# Designing an antibody Fv against a Rhizobium DUF982 protein

The surface covered by this Fv was a largely helical face of a DUF982 domain-containing protein from the Rhizobium/Agrobacterium group, together with the loops beside it. All structures and binding changes described here came from computation, and none was measured in the lab.

Target sequence: MIIVLMIAEANHAIAPLKIEWGSFETLSTVEGLARCLIDQWPADCTTDAYVTALMVCAAVLTGGDEDTAEDARAAFVDAAHEVGLSVSPDDDFI

Starting Fv: VH: EVQLQQSGAELVRPGASVKLSCTASGFTITDNPMHWVKQRPEQGLEWIGRIIPVVDRTEYDPSFQGKATITADTSSNTAYLELSSLTSEDTAVYYCTRANYRKRGPFDYWGQGTSVTVSS VL: DIQMTQSPASLSASVGETVTITCRASGNVRNYLAWYQQKQGKSPQLLVYNANSLADGVPSRFSGSGSGTQYSLKINSLQPEDFGSYYCQHNYSGSSLTFGGGTKLEVK

This is the structural model for those sequences.
């Protein structure tokens, strides 16, 4: 675990997501989601859902609006699902 | 209150270039993608492209590649559309608009439009 | 890329009538579909987003429906301020966001 040093910050924690591309890491914070969207997202997969995920993450990180860490996580999952990028655990592909 | 204020009408000669501006108030352009839309006289709407300022990305409809250049200046909260090598086909009203990221990208606020007339 | 086919291109109707405008996408747009109204000489305005959600301030006589490739805008009991042009647009792909060809709604 570290686990322990990967524990999310209290303000921006999310239920963990493991990505099955790029670094194959577990994302546990909104900061991690944002870094993945910016640095690890395939260049040909920047759909409107990707843009939504990026902007929701930015809104949470700047402390404005009604967006929550859960909203950022959901938007990230939606963007990944739309382009066939696998995420787990607790990811619900429908 | 969200507003998009566009620059004034342009009368230009064929072969010239023009740069249109769109200044936002009530939000910052870093918080929303900015889009440009063309409407020729008595014609429908054509999506030109967008800029996503937070990651400095622009994307264009293939038919506007090489014609249009979209930029933004976040310090002045202004988006720009530059049109090059103007022809009569570029005579149109050009709208800037904001994509609402919470609603998966609908254009919820529009500028008043800028008329560009290309005359010989 | 996804093409939007909007019909009818023009429509004449009287105040109080109910009209329906349709939009067909060449591929599944997964309800990422918006409707805009444009009155003569004015900017477009958002009416409906995500296929069936009304934008703020839009009267309830407007409704959107559909899924997959087939979508509709219905206007119940037309009012004088409803005449103008209507456009659908998909917001599914960020690399090409195309509009339907438009429907001009004119007073009979």

The face included target residues I38, D48, Y50, V51, T52, L54, M55, V56, A58, A59 and E82 in helices, and T46, T47, E66 and D67 in loops. Binder residues always carry VH or VL, and all others are the target's. Numbering runs sequentially along each chain, not by an antibody scheme. Each step was made on, and compared with, the best design so far, called the template.

## Step 1: VH R50K

VH R50K exchanged one positive side chain for another in CDR-H2. The starting Fv could not be placed reliably on the target, so the arginine had no known partners. Predicted affinity fell. The variant's placement was also uncertain, leaving no contacts to explain the loss.

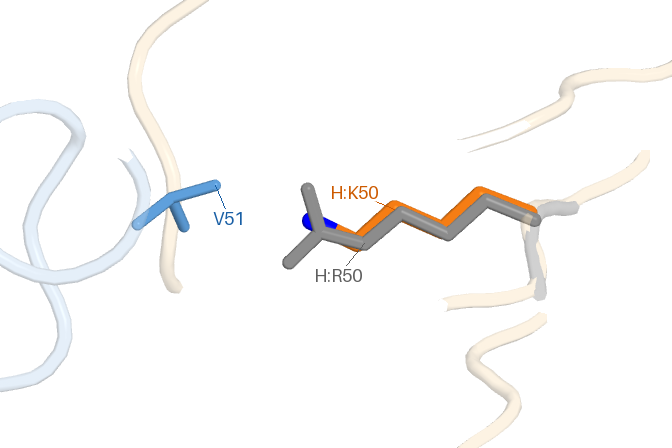
VH R50K near target V51, with the old binder laid onto the new pose, the old side chain in gray, the new one in orange and target residues in blue. These views use one predicted model apiece and draw its polar contacts as dashes; the text follows the consensus of the predictions, so the two can differ.

## Step 2: VH T30V

In CDR-H1, VH T30V replaced a hydroxyl with a methyl group at another position without assignable contacts. Predicted affinity stayed about the same, and the template was unchanged. The valine only grazed M55, probably too lightly to matter.

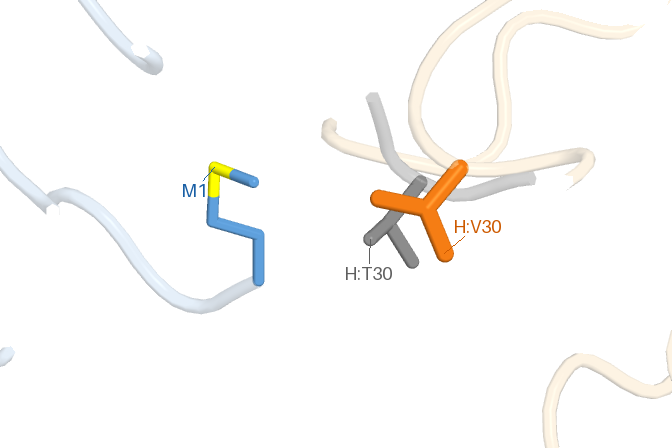
VH T30V, shown with target M1.

## Step 3: VH R104V

VH R104V put a short, branched side chain in place of a CDR-H3 arginine whose partners were undefined. The variant had lower predicted affinity and no dependable binding mode. Losing a positive charge may be costly against an acidic target, although no contact demonstrated that here.

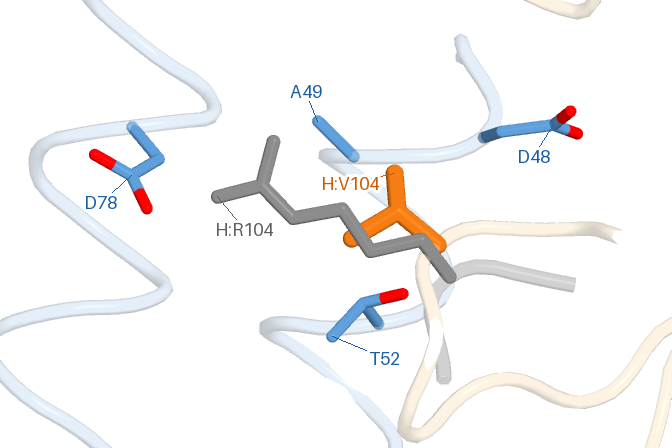
VH R104V with target D48, A49, T52 and D78.

## Step 4: VH R50L/E59D/Y101F

VH R50L/E59D/Y101F removed a charge and shortened an acid in CDR-H2, and took the hydroxyl off a CDR-H3 tyrosine. None of the original residues had established contacts. Predicted affinity dropped. The complex remained ill-defined, and the loss could not be assigned to any one mutation.

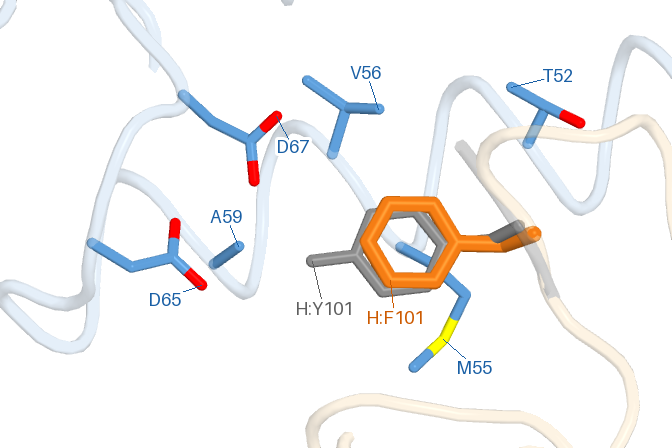
VH Y101F with target T52, M55, V56, A59, D65 and D67.

## Step 5: VH R102Y

VH R102Y made another CDR-H3 arginine, also without known partners, into a neutral aromatic residue. Predicted affinity was lower, and the Fv still had no settled position. As in step 3, lost positive charge was a plausible but unconfirmed cause.

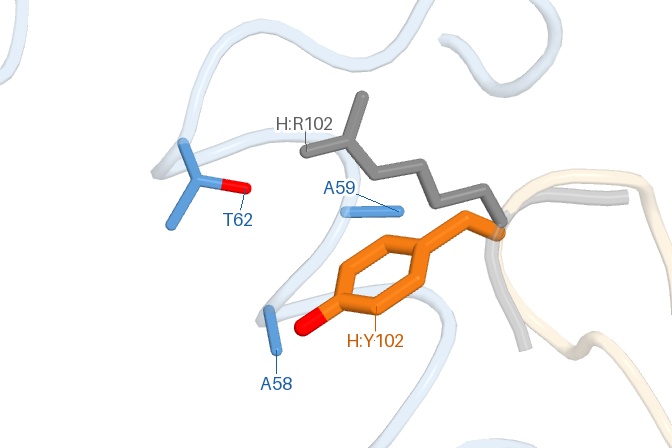
VH R102Y near target A58, A59 and T62, with the old binder laid onto the new pose.

## Step 6: VH P106M

VH P106M replaced a proline late in CDR-H3, for which no contacts could be assigned, with methionine. Predicted affinity rose sharply, and the variant became the template.

The Fv now had a defined position, yet the methionine made no consistent contact with the target. Its effect was therefore probably indirect. Proline restricts the backbone and lacks an amide hydrogen, so replacing it may have let CDR-H3 adopt a shape that suited the helical face.

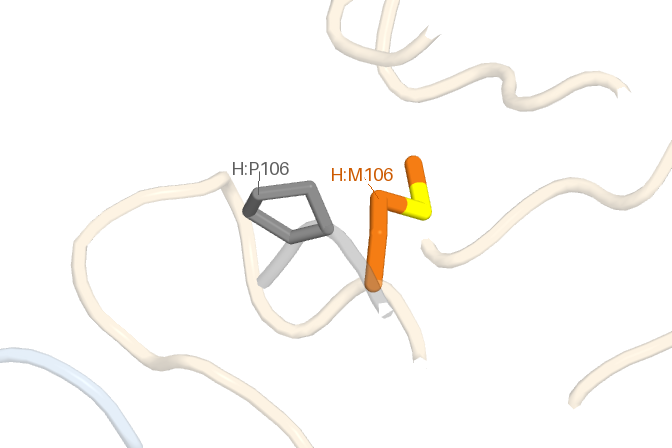
VH P106M, with no target residue close enough to be drawn.

## Step 7: VH Y101Q with VL S95Y

This step combined VH Y101Q with VL S95Y. VH Y101 had rested against T52, M55 and V56 and hydrogen-bonded to D67, while VL S95 in CDR-L3 had just reached T46. Predicted affinity fell steeply.

The defined binding mode was lost. Glutamine lacks the broad ring that had covered the helix, which was a likely cause, though the added bulk at VL 95 could also have contributed.

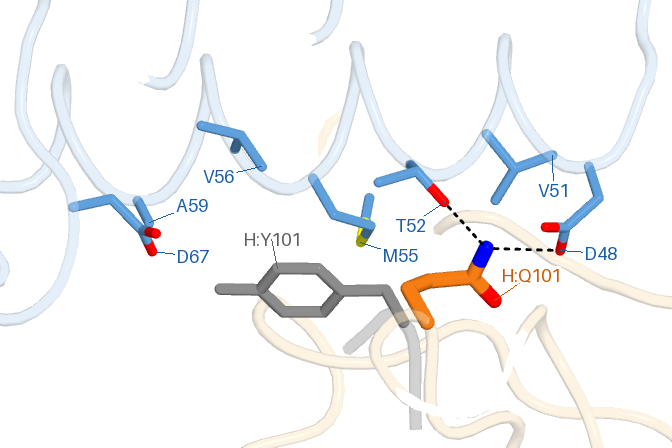
VH Y101Q with target residues including T52, M55, V56 and D67.

## Step 8: VH D31N with VL Y32Q

VH D31N neutralized a residue that lightly touched M55. VL Y32Q replaced a CDR-L1 tyrosine that lay against D48 and E82 and hydrogen-bonded to E82. Together they gave a much lower predicted affinity.

VH N31 kept its light contact, but VL Q32 only brushed E82. New contacts from VH P33 to V51 and from VH E59 to T46 did not compensate. The lost packing on D48 may have mattered, but the paired change did not show that VL 32 had to be aromatic.

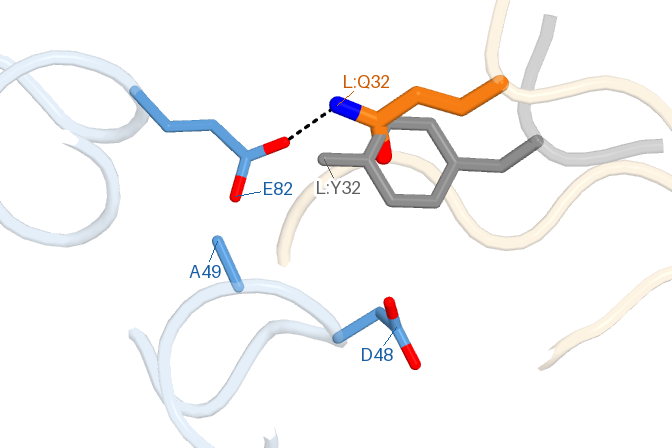
VL Y32Q with target D48, A49 and E82.

## Step 9: VH R57Q with VL Y92F

VH R57Q changed a CDR-H2 residue that hydrogen-bonded to Y50, and VL Y92F removed the hydroxyl from a CDR-L3 ring lying against E82. Predicted affinity rose, and both mutations entered the template.

VH Q57 kept the bond to Y50, so that contact did not need a charge. VL F92 formed a main-chain hydrogen bond with the backbone of D48, and VH E59 gained a hydrogen bond to T46. The Fv may have seated better around the start of this helix, though neither mutation could be credited alone.

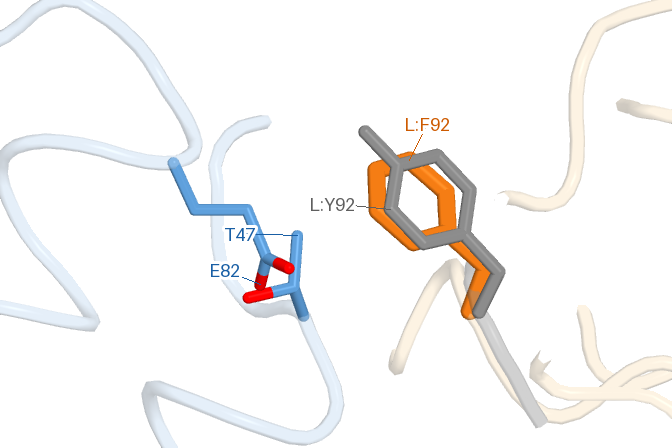
VL Y92F with target T47 and E82.

## Step 10: VH G105N with VL Y32V/N91T

VH G105N and VL Y32V/N91T all altered residues around D48. VH G105 had scarcely reached it, VL N91 had hydrogen-bonded to it, and VL Y32 had contacted both D48 and E82, with a hydrogen bond to the latter. Predicted affinity was higher, and all three were carried forward.

VH N105 hydrogen-bonded to T52 and to both the side chain and backbone of D48, while leaning on V51. VH R104 gained a salt bridge with D48. VL V32 still packed against D48, whereas VL T91 kept only a faint contact.

An asparagine amide can both donate and accept hydrogen bonds, which suits adjacent acid and hydroxyl groups. The new CDR-H3 network probably outweighed the lost VL bonds, although no mutation was isolated. In this setting, the tyrosine at VL 32 was dispensable.

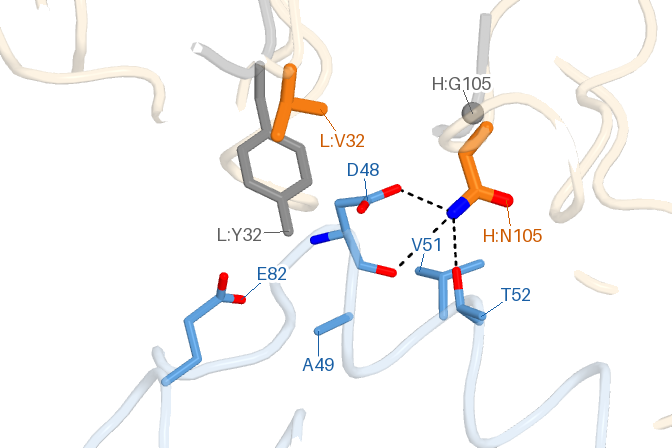
VH G105N and VL Y32V with target D48, A49, V51, T52 and E82.

## Step 11: VH D31E/P33F

VH D31E/P33F enlarged two CDR-H1 residues beside M55, which VH D31 had skimmed and VH P33 had pressed against. A large fall in predicted affinity followed, and the Fv could no longer be placed reliably. A phenyl ring may have been too big for the proline's space, but a change in loop shape or the longer acid could also have been responsible.

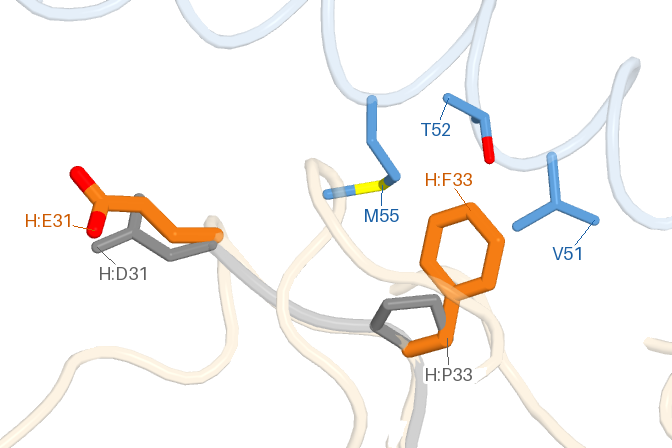
VH P33F and VH D31E near target V51, T52 and M55, with the variant laid onto the earlier design's pose.

## Step 12: VH T30N/Y101D with VL G94N

VH T30N/Y101D was combined with VL G94N. VH T30 had been at the edge of M55, VH Y101 had spanned T52, M55, V56 and D67, and VL G94 had shared a backbone hydrogen bond with T46. Predicted affinity was far lower.

VH D101 still contacted M55 and bonded to T52 through its backbone, but lost V56 and D67. VL N94 traded its hydrogen bond for packing against T46 and T47, and VH N30 stayed peripheral. A short acid on a largely nonpolar patch near D67 was the likeliest problem, though it was not tested alone.

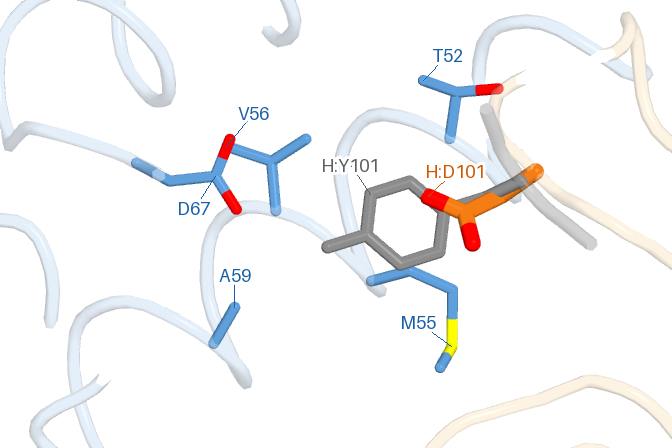
VH Y101D with target T52, M55, V56, A59 and D67.

## Step 13: VH I52L/N105T with VL R30S

This step joined VH I52L/N105T to VL R30S. VH I52 had sat against V51 and L54, VH N105 had linked D48, V51 and T52, and VL R30 had grazed E82. Predicted affinity fell.

VH L52 retained only V51, VH T105 bonded only to D48, and VL S30 had no lasting contact. VL V32 lost its packing on D48, and the backbone bonds of VL F92 and VL G94 disappeared. Gains from VH V55 to I3, VH Y101 to T52 and VH R102 to E66 suggested that the Fv had shifted into a poorer fit.

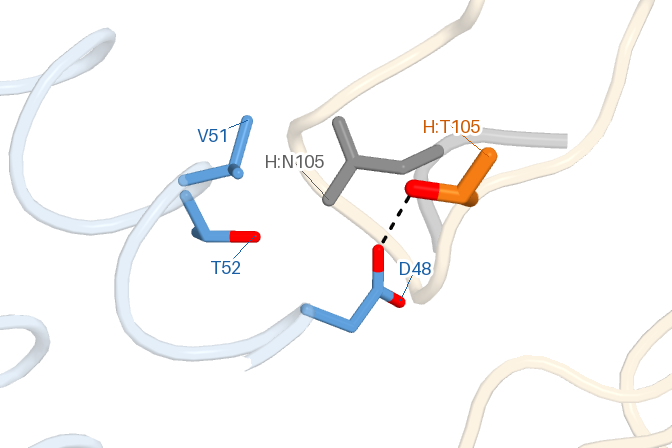
VH N105T with target D48, V51 and T52.

## Step 14: VH V54A/R104S/N105D

VH V54A/R104S/N105D changed the valine resting on A58, the arginine paired with D48 and the asparagine bonded to D48 and T52. The result was a steep drop in predicted affinity.

VH A54 and VH S104 hardly reached their partners, and VH D105 kept only its contact with V51. VH Q57 lost its bond to Y50 while settling against L54, and VH Y101 lost V56 and D67 while gaining a backbone bond to T52. Removing a positive charge and adding a negative one beside D48 probably turned attraction into repulsion, with lost packing at A58 a possible further cost.

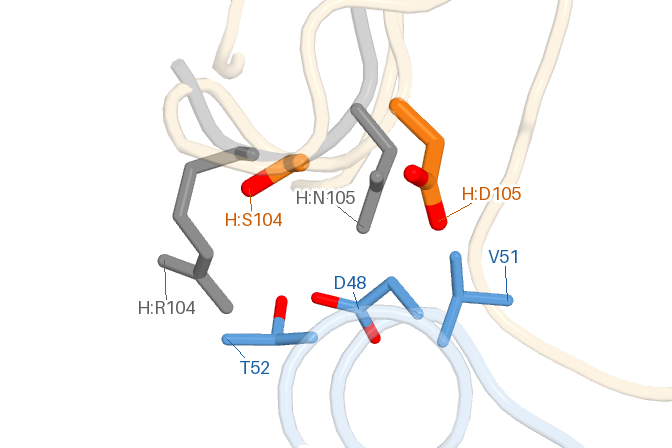
VH N105D and VH R104S with target D48, V51 and T52.

## Step 15: VH N105Y with VL F92K

VH N105Y put a large ring in place of the amide bonded to D48 and T52. VL F92K replaced a residue that lay against E82 and bonded to the D48 backbone. The pair had much lower predicted affinity.

VH Y105 packed against D48 and V51 without hydrogen bonding. The salt bridge from VH R104 to D48, the bond from VH Y101 to D67 and the packing of VL V32 were also lost. VL K92 bonded to T46 and D48 but left E82. The tyrosine may have crowded the polar network, and the added lysine did not rescue the design.

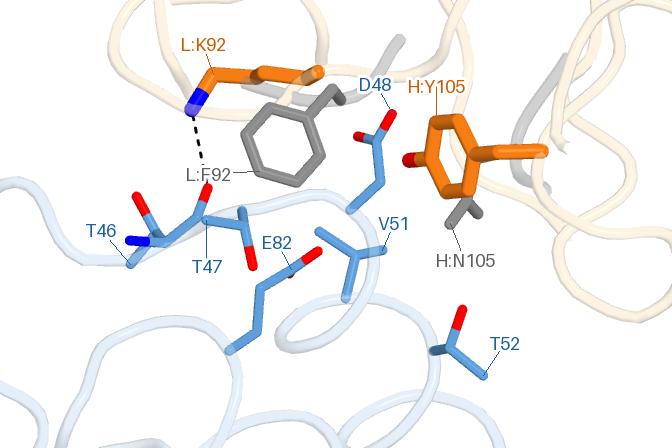
VH N105Y and VL F92K with target T46, T47, D48, V51, T52 and E82.

## Step 16: VH Y101E

VH Y101E, made alone, replaced the tyrosine that covered T52, M55 and V56 and bonded to D67. Predicted affinity plunged.

The glutamate made only glancing contact with T52 and M55. VH R102 lost its salt bridge with D67 and VH I52 lost L54, while VH V55 picked up I3. This step isolated the position's importance. Since neutral glutamine had also appeared in a much poorer design, the missing tyrosine probably mattered in addition to any repulsion from D67.

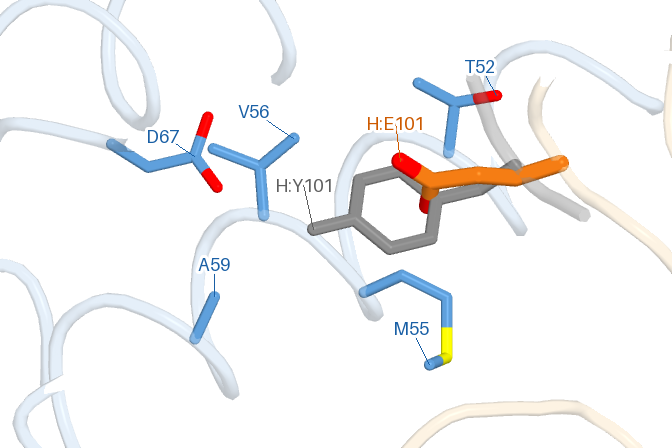
VH Y101E with target T52, M55, V56, A59 and D67.

## Step 17: VH E59Q

VH E59Q neutralized the CDR-H2 glutamate that hydrogen-bonded to T46. Predicted affinity was essentially unchanged, and the template stayed. The glutamine only brushed T46, suggesting that the bond had contributed little, as is common where water can compete.

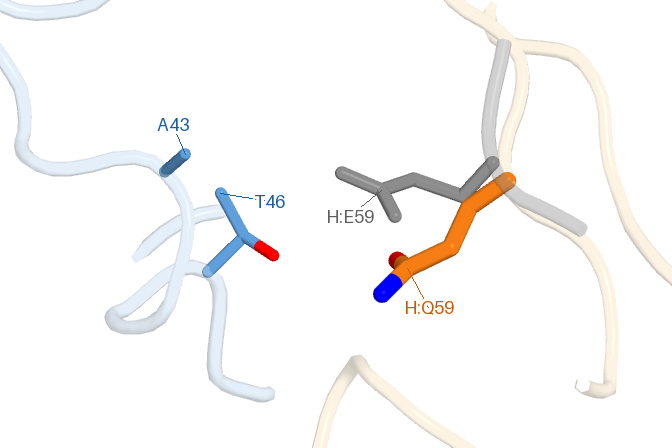
VH E59Q with target A43 and T46.

## Step 18: VL G94A

VL G94A added a methyl group to the glycine whose backbone bonded to that of T46. Predicted affinity held about level, so the mutation was not adopted. The alanine packed against T46 instead, and the two interactions may have been of similar, modest value.

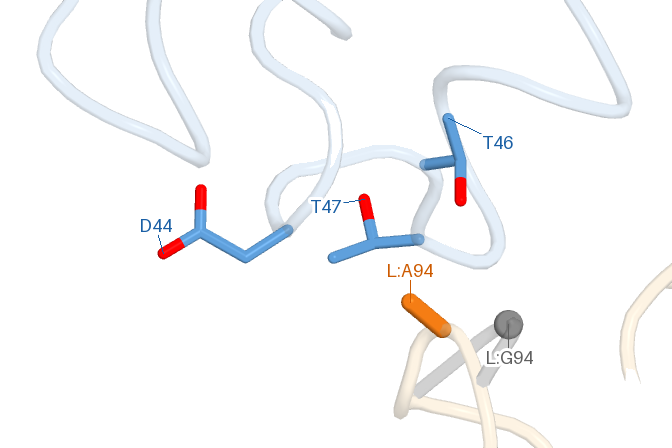
VL G94A with target D44, T46 and T47.

## The final design

The best design was the template from step 10, carrying VH R57Q/G105N/P106M and VL Y32V/N91T/Y92F. Its predicted affinity was far higher than that of the starting Fv, and its interface was modelled with confidence.

Final Fv: VH: EVQLQQSGAELVRPGASVKLSCTASGFTITDNPMHWVKQRPEQGLEWIGRIIPVVDQTEYDPSFQGKATITADTSSNTAYLELSSLTSEDTAVYYCTRANYRKRNMFDYWGQGTSVTVSS VL: DIQMTQSPASLSASVGETVTITCRASGNVRNVLAWYQQKQGKSPQLLVYNANSLADGVPSRFSGSGSGTQYSLKINSLQPEDFGSYYCQHTFSGSSLTFGGGTKLEVK

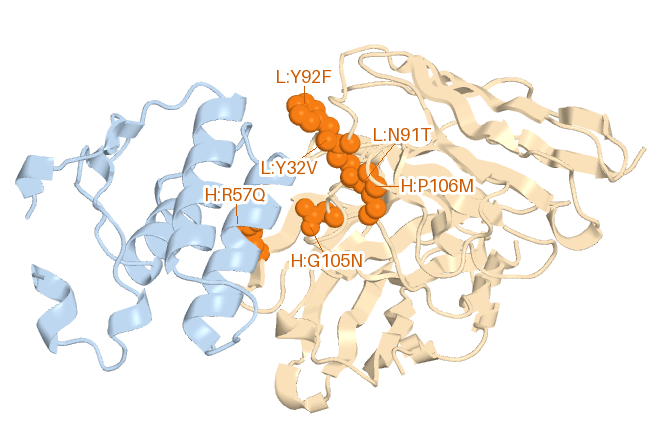
The final complex, with the target in pale blue, the binder in pale orange and side chains that differ from the start as orange spheres.

## What the predictions favored on this target

The predictions favored nonpolar cover along the helix. A tyrosine at VH 101 was the best-supported requirement, with its ring over T52, M55 and V56 and a hydrogen bond to D67. Compact side chains filled in around it: VH P33 on M55, VH I52 on V51 and L54, VH V54 on A58, and VH V55 on I38 and L54.

The target's acids were best met by positive charges and hydrogen-bond donors. VH R102 paired with D67 and VH R104 with D48, while the small amide of VH N105 linked D48 to T52. VL V32 and VL F92 completed that side, and a neutral VH Q57 sufficed for Y50. The bonds to T46 appeared negotiable. Away from direct contact, methionine was strongly favored over proline at VH 106.

The changes to avoid were an acid at VH 101 and loss of either CDR-H3 arginine. Designs with glutamine at VH 101, a bulky ring at VH 33, or threonine, aspartate or tyrosine at VH 105 also had lower predicted affinity, though each of those mutations was tested only alongside others.